Designing a minibinder against histidinol phosphate phosphatase

The target is histidinol phosphate phosphatase from Alphaproteobacteria.

Target sequence: MRPPRCQPIPRLPPRVEADQAMCADPATGQIHSQLDNDGLAEFLSGLVEVSRPVIRDWFRSGGAVEWKSDASPVTRADKAAETALRASIADRFPDDAILGEEHADQPGTGKTGYSWIIDPIDGTRAFVSGRPVFGTLVGLVFDNRPVAGLIDMPMLDECYVAVGGTTLLNGAVISTSDVTSLAQARIATTAPEALLADSLAAYNRLVSGAAVSTYGGDCHNYALLAAGHIDLVLEDGLATHDIMGVVEVIRGAGGVVTDKRGGPVSLDGTHSLLAAATPALHAEALAIVNAS

Starting binder: RVLAYFFIASKDGKRAMLVVLLEDDDGKEYGIAKFMKFKNKKDQEKAKKDVAAMDADALAEYAEKVNKDEDSSAVFEFND

Predicted structure:
Amino acid sequence: MRPPRCQPIPRLPPRVEADQAMCADPATGQIHSQLDNDGLAEFLSGLVEVSRPVIRDWFRSGGAVEWKSDASPVTRADKAAETALRASIADRFPDDAILGEEHADQPGTGKTGYSWIIDPIDGTRAFVSGRPVFGTLVGLVFDNRPVAGLIDMPMLDECYVAVGGTTLLNGAVISTSDVTSLAQARIATTAPEALLADSLAAYNRLVSGAAVSTYGGDCHNYALLAAGHIDLVLEDGLATHDIMGVVEVIRGAGGVVTDKRGGPVSLDGTHSLLAAATPALHAEALAIVNAS
Amino acid sequence: RVLAYFFIASKDGKRAMLVVLLEDDDGKEYGIAKFMKFKNKKDQEKAKKDVAAMDADALAEYAEKVNKDEDSSAVFEFND
């Protein structure tokens, strides 16, 4: 079930008004002021042409691993892929801001209000372990909210692009599943040790009611939710670059995404995600996550 | 010094991006991206081979150099 283009989706509380504020032209639903939505989708899908060669060449090559203060790994592939993505974005949109995991933030010129949020390798632990289930995330943000997104799975040749309320997998329109109850849901989270204490307890309550639960997957969980293979994802402890690329991929496929408290996703205020295939499933999961 | 490089060739043979990861004398890492244009795939493949044959100093200089309207480059500093 595909949501209307820039119209508010009735499946969210009445307080959600982001659709009108997130379009450069509300009459057409155009997301970025400098090109139409087909052009933006083409640009996003084209980014994989510079990221995939770097990532594929380095994957399982024995390259050096560095560890950041939060115990997350980083490699030369992360740095090179982000360099390539930043260069492509800055070449096309020289006035836009660019924020990323590995490089110093590039402020915008002030002529536009757009920010590009890059995570060149989401699931770096899977990457350094030789598991081919990591992704590249690019989010477009306007007025502090995500408005377009890219999830690319370099080793799986799966490119998920969302613009204007539609999500494409390798150019084909996709949608979330019809699952409306937890009892029938396939649910996922990446790692129990990454969940903050109340979120771990919440996830365990969801597992007790779910049909299937899995660990692992990082950003691929959101892509598979958008494609109708996973029905519910709960994550916590997320950085901005873990979030901004996945939200519109889910929403454009008909899914619902909030933080774990049911709040709207924002650039500077969101560190958890509760994503579901349908509004009914989201509402059920939200009540369970927030039960005392 | 050059830590790594990647020659990212377009499928149509008319463009490439050279990405070079570098370390300055203070140990601070940064990246350079160089956009290149080619008349055909044969020229693109020659550039790839020429880049692969460069030593580290030549590669770093090549990546930073801008030749008219045929290429451009940008430098990106990494976070601490």

All structures and outcomes here are computed predictions rather than measurements.

Q: Would you expect the binder replacements Leu3→Tyr in strand 1 and Phe78→His in the tail to destabilise the complex?

A: No, predicted stability stays about the same, and the starting design is kept. Tyr3 lies against target Arg76 as leucine did. His78 still meets target Lys79 and His103, and adds a hydrogen bond to the latter without evident benefit.

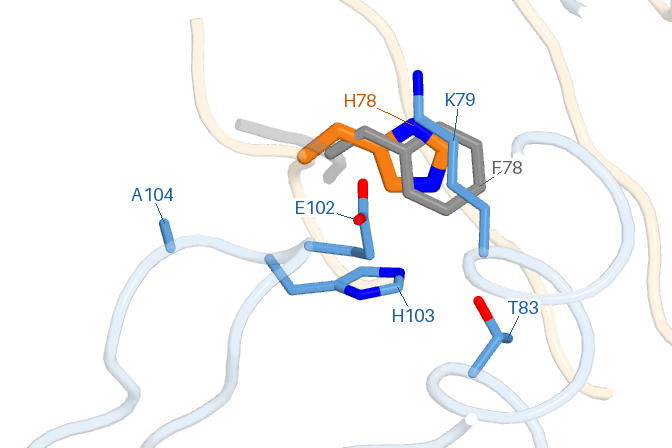
Phe78→His near target Lys79 and His103, with the old side chain gray, the new one orange and target residues blue. In every panel, a dashed line is a polar contact in that particular model; the discussion ignores those that don't recur across predictions.

Q: Do Ile8→Lys, Leu21→Phe and Phe35→Val, in strands 1, 2 and 3, leave binding better or worse than in the best design so far?

A: Far worse, by prediction, and the binder cannot be placed reliably. Ile8 had covered target Val50 and Val54, Leu21 target Arg76, Lys79 and Ala80, and Phe35 target Ala87 and Asp91. Burying a charge against two valines may be costly, though this step does not isolate it.

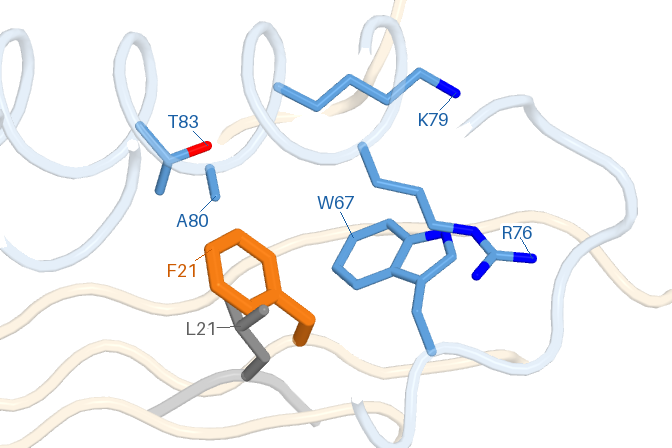
Leu21→Phe near target Arg76, Lys79 and Ala80.

Q: Gain, loss or no change from Ile8→Trp, Ala33→Ser in strand 3 and Phe76→Leu in strand 4?

A: A large predicted loss, again without a dependable bound structure. Tryptophan may be too bulky for the target's valine patch, and leucine may not fill the space Phe76 occupied against target Thr83, Arg86, Ala87 and His103. Ala33 had only grazed the target.

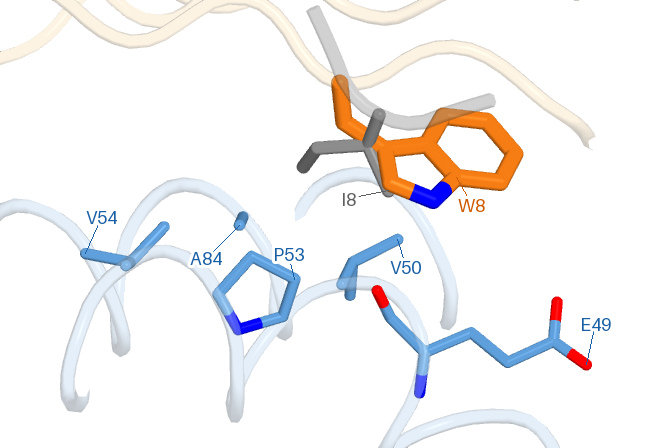
Ile8→Trp near target Val50, Pro53 and Val54.

Q: What do Leu3→Gly and Phe6→Leu in strand 1, with Phe78→Tyr, do to the interaction?

A: They loosen it greatly in the model. Gly3 gives up target Arg76. Leu6 keeps target Val54 and Trp58 but trades Ala80 for Asp57, while Tyr78 adds target Glu102 to its neighbours. New packing against target Trp67 by binder Ala4 and Leu21 suggests a shift in how the sheet sits.

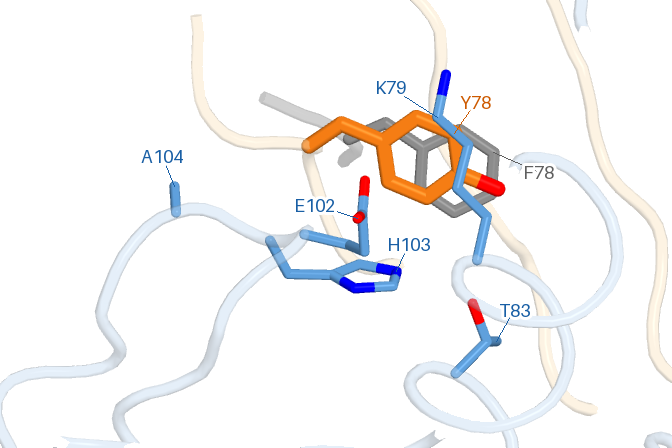
Phe78→Tyr near target Lys79, Glu102 and His103.

Q: Would you expect Arg1→Met, at the start of strand 1, and Ala33→Gly to destabilise the complex?

A: No, the complex is predicted to be stabilised, and both replacements are carried forward. Neither site's contacts explain why: position 1 has no lasting partner, and position 33 only brushes target Thr83 and Ala87, before and after. The sheet may settle differently, since binder Ala4 gains target Trp58, and binder Met17 and Phe35 gain target Ser88, with Phe35 leaving target Ala87.

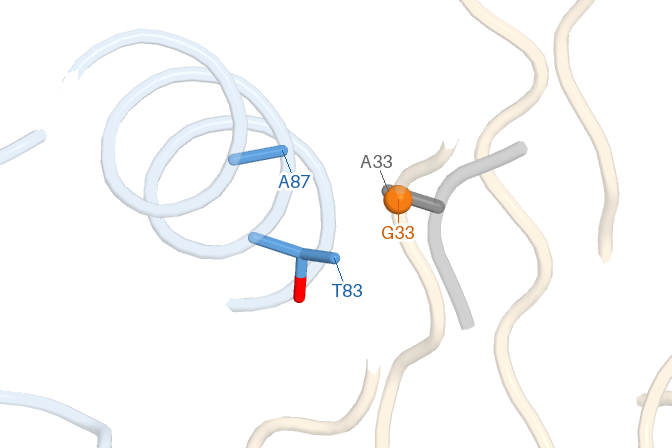
Ala33→Gly near target Thr83 and Ala87.

Q: Is binding better or worse with Leu21→Lys and the tail replacements Phe78→Tyr and Asp80→Asn?

A: Predicted binding is far worse, and no reliable arrangement emerges. Leu21 had rested on target Arg76, Lys79 and Ala80, where another positive charge could be repelled. Tyr78 has now appeared in two large losses and may share the blame. Binder Asp80 had no consistent contact.

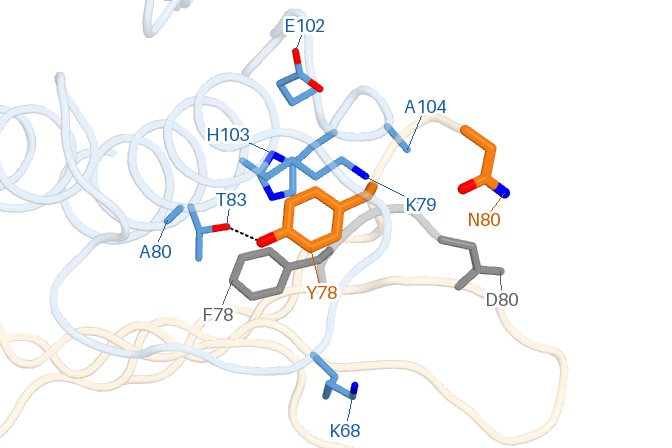
Phe78→Tyr and Asp80→Asn, shown with target Lys79, Glu102 and His103.

Q: Gain, loss or no change from Gly33→Ala, Phe35→Leu and, in helix 1, Glu45→Lys?

A: Little change is predicted, so none is kept. Leu35 retains target Asp91 but not Ser88, Ala33 skims the target as glycine did, and position 45 stays out of contact. Neither Gly33 nor a ring at position 35 appears essential.

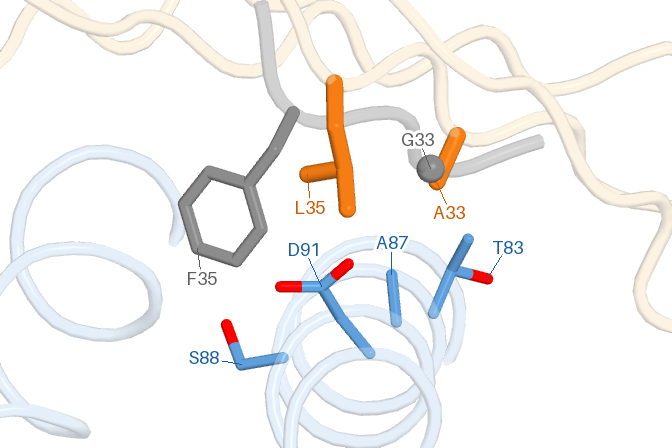
Phe35→Leu and Gly33→Ala near target Thr83, Ala87, Ser88 and Asp91.

Q: What do Met17→Trp in strand 2, Glu77→Ser in strand 4 and Phe78→Asn do to the interaction?

A: They are predicted to loosen it greatly. Met17 had spanned target Val50, Ala84, Ala87 and Ser88, whereas the rigid tryptophan reaches only Val50. Small, polar Asn78 scarcely meets target Lys79 and His103. Ser77 preserves the backbone hydrogen bond to target Ala104, so lost packing is the likelier cause. A new salt bridge from binder Arg15 to target Glu49 does not compensate.

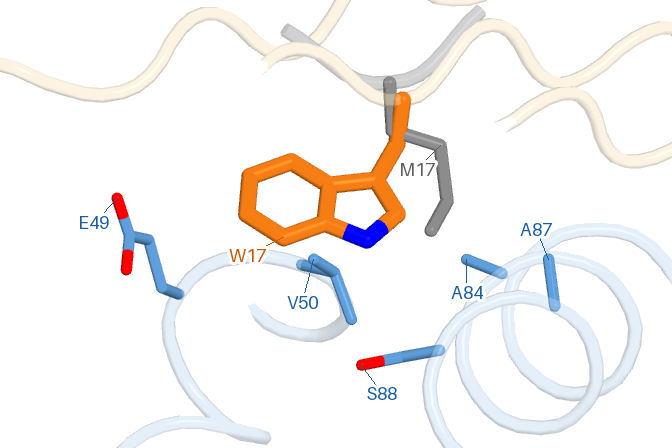
Met17→Trp near target Val50, Ala84, Ala87 and Ser88.

Q: Would you expect Phe6→Asn, Ala74→His in strand 4 and Phe78→Ile to destabilise the complex?

A: No, the modelled complex is stabilised, and this becomes the best design so far. Asn6 leaves target Trp58 and Ala80 but keeps Val54 and hydrogen-bonds to Asp57. Where alanine had no lasting contact, His74 lies on target Ala87, Ala90 and Asp91, and both it and binder Ser72 hydrogen-bond to that aspartate. Ile78 maintains the packing on target Lys79 and His103. Supplying donors to two acidic groups plausibly helps, though no replacement can be credited alone.

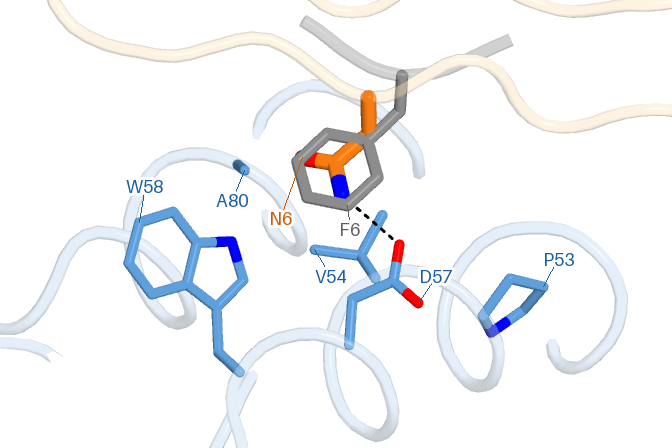
Phe6→Asn near target Val54, Asp57 and Trp58.

Q: Do Leu3→Gly, Phe35→Ile and Ile78→Met leave binding better or worse?

A: Neither; predicted binding looks about equal, and they are not kept. Leu3 was by now only grazing target Arg76, so glycine sacrifices little. Ile35 keeps target Asp91 while losing Ala87 and Ser88. Met78, also nonpolar, takes over the contacts with target Lys79 and His103.

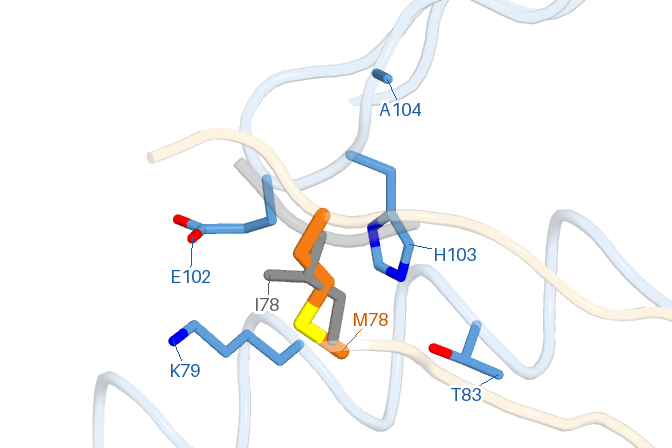
Ile78→Met near target Lys79 and His103.

Q: Gain, loss or no change from Phe35→Asn, Ser72→Thr in strand 4 and Asn79→Lys in the tail?

A: A predicted gain, and all three are carried forward. Thr72 keeps the hydrogen bond to target Asp91 and, with an extra methyl group, also packs against it. Binder Lys79 keeps the backbone pairing with target Glu102, adds packing there, and bonds to the backbone of target Gly100 instead of His103. Asn35 makes only glancing contact where phenylalanine had covered target Ala87, Ser88 and Asp91. The individual contributions cannot be separated.

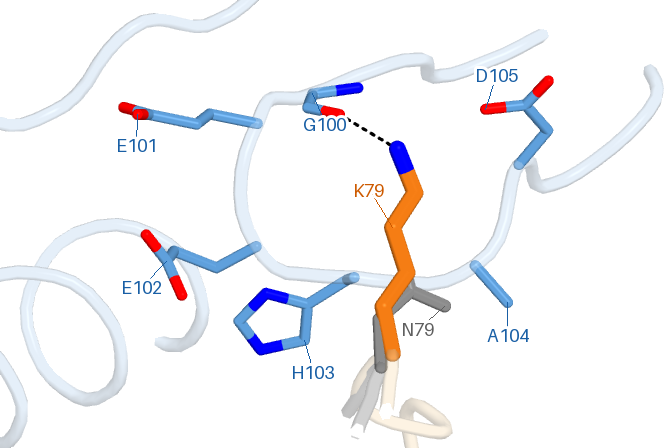
Asn79→Lys beside the target loop from Gly100 to Asp105.

Q: What do Val2→Trp in strand 1 and Asn35→Phe do to the interaction?

A: They loosen it in the model. Phe35 regains its former contacts, but position 2 moves from target Trp67 to Glu66. Binder Tyr5 and Ala56 also lose target Trp67, and binder Met1 loses target Lys68, suggesting that the bulky indole disturbs the fit against this loop.

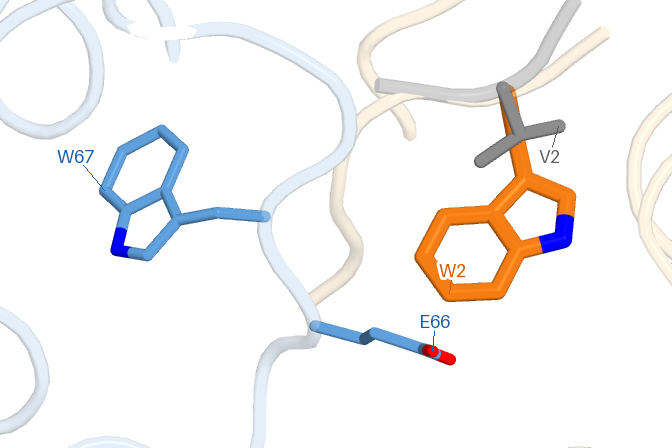
Val2→Trp near target Glu66 and Trp67.

Q: Would you expect Asn6→Gln, Glu29→Tyr in strand 3 and Leu59→Met in helix 2 to destabilise the complex?

A: Yes, destabilisation is predicted. Gln6 keeps target Val54 and Asp57 and adds a bond to the backbone of target Pro53, so the cause may lie elsewhere. Tyr29 forfeits the salt bridge to target Lys79, and position 59 lets go of target Trp67, as do binder Val2 and Tyr5.

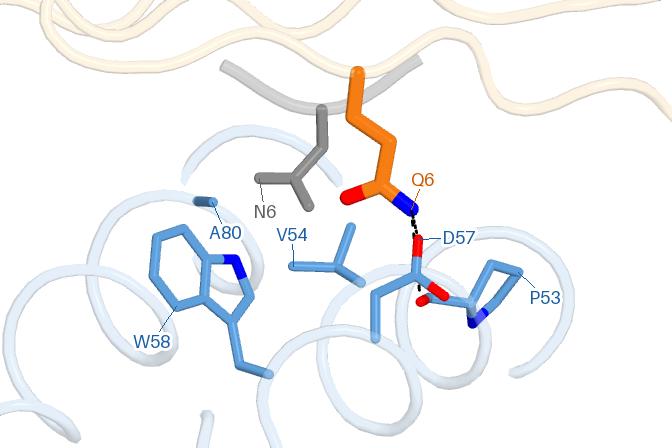
Asn6→Gln near target Pro53, Val54 and Asp57.

Q: Is binding better or worse with Asn35→Gly, Asp55→Ser in a loop and Phe76→Leu?

A: Far worse, as modelled. Phe76 had bridged target Arg86, Ala87, Ala90 and His103, but leucine meets only Thr83 and Arg86. Binder Thr72 and His74 both lose their hydrogen bonds to target Asp91. Positions 35 and 55 lose only faint contacts, so the missing ring is a likely cause, although glycine could also weaken strand 3.

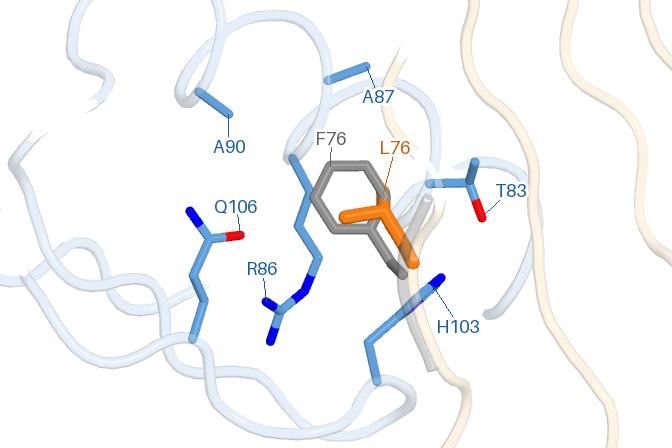
Phe76→Leu near target Thr83, Arg86, Ala87 and His103.

Q: Gain, loss or no change from Val19→Arg in strand 2, Glu29→Asp and Leu59→Ser?

A: A large predicted loss, with no trustworthy placement of the binder. Val19 had fitted against target Ala80, Thr83 and Ala84, which probably leave no room for a long, charged side chain. The shorter Asp29 and Ser59 might also fall short of target Lys79 and Trp67, respectively.

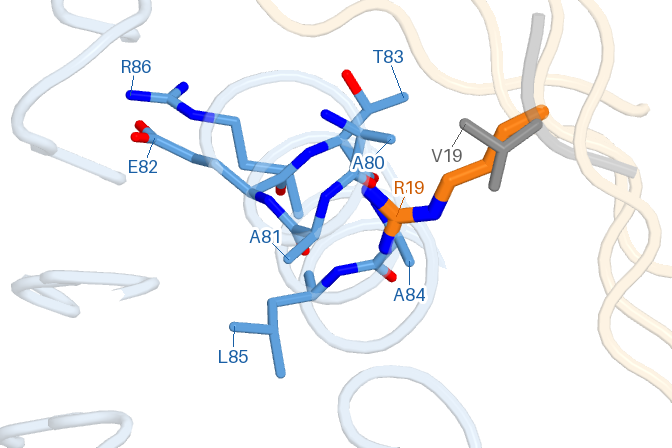
Val19→Arg, laid onto the earlier design's pose, near target Ala80, Thr83 and Ala84.

Q: What do Met1→Gln, Gly31→Gln in strand 3 and Asn35→Ile do to the interaction?

A: They are expected to loosen it greatly. Gln31 packs against target Lys79 and Thr83, and Ile35 against target Asp91, where both positions had made little contact. However, binder Leu21 loses target Lys79, Gln1 loses target Lys68, and binder Val2 and Tyr5 lose target Trp67. Added bulk at position 31 may prop the sheet away.

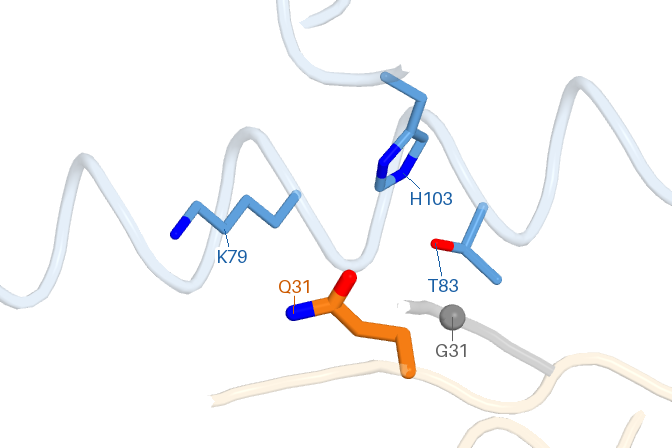
Gly31→Gln near target Lys79, Thr83 and His103.

The best design overall comes from the eleventh step and is predicted to bind far better than the start. It carries Arg1→Met, Phe6→Asn, Ala33→Gly, Phe35→Asn, Ser72→Thr, Ala74→His, Phe78→Ile and Asn79→Lys.

Final binder: MVLAYNFIASKDGKRAMLVVLLEDDDGKEYGIGKNMKFKNKKDQEKAKKDVAAMDADALAEYAEKVNKDEDTSHVFEIKD

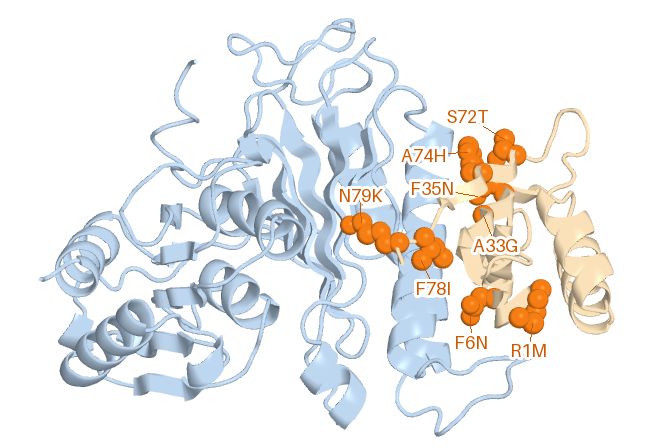
The final complex, with the target pale blue, the binder pale orange and side chains that differ from the start as orange spheres.

The predictions favor a binder sheet that lays medium-sized nonpolar side chains (Ile8, Met17, Val19 and Leu21) against the target's helices, with the ring of binder Phe76 bridging to target His103. Around this core they favor matched polar partners: Asn6 for target Asp57, Glu29 for target Lys79, and Thr72 and His74 for target Asp91. At one edge, binder Met1, Val2, Tyr5, Ala56 and Leu59 hold the target loop at Trp67 and Lys68. At another, binder positions 77 and 79 pair with the backbone of target Ala104 and Glu102, while position 78 accepts phenylalanine, histidine, isoleucine or methionine. Binder position 35 needs no ring.

Because replacements come in groups, the warnings are inferences. The predictions disfavor positive charge or large rings at the four nonpolar core positions, leucine at binder position 76, tyrosine or asparagine at 78, bulk at 2 or 31, and changes that pull the binder off target Trp67.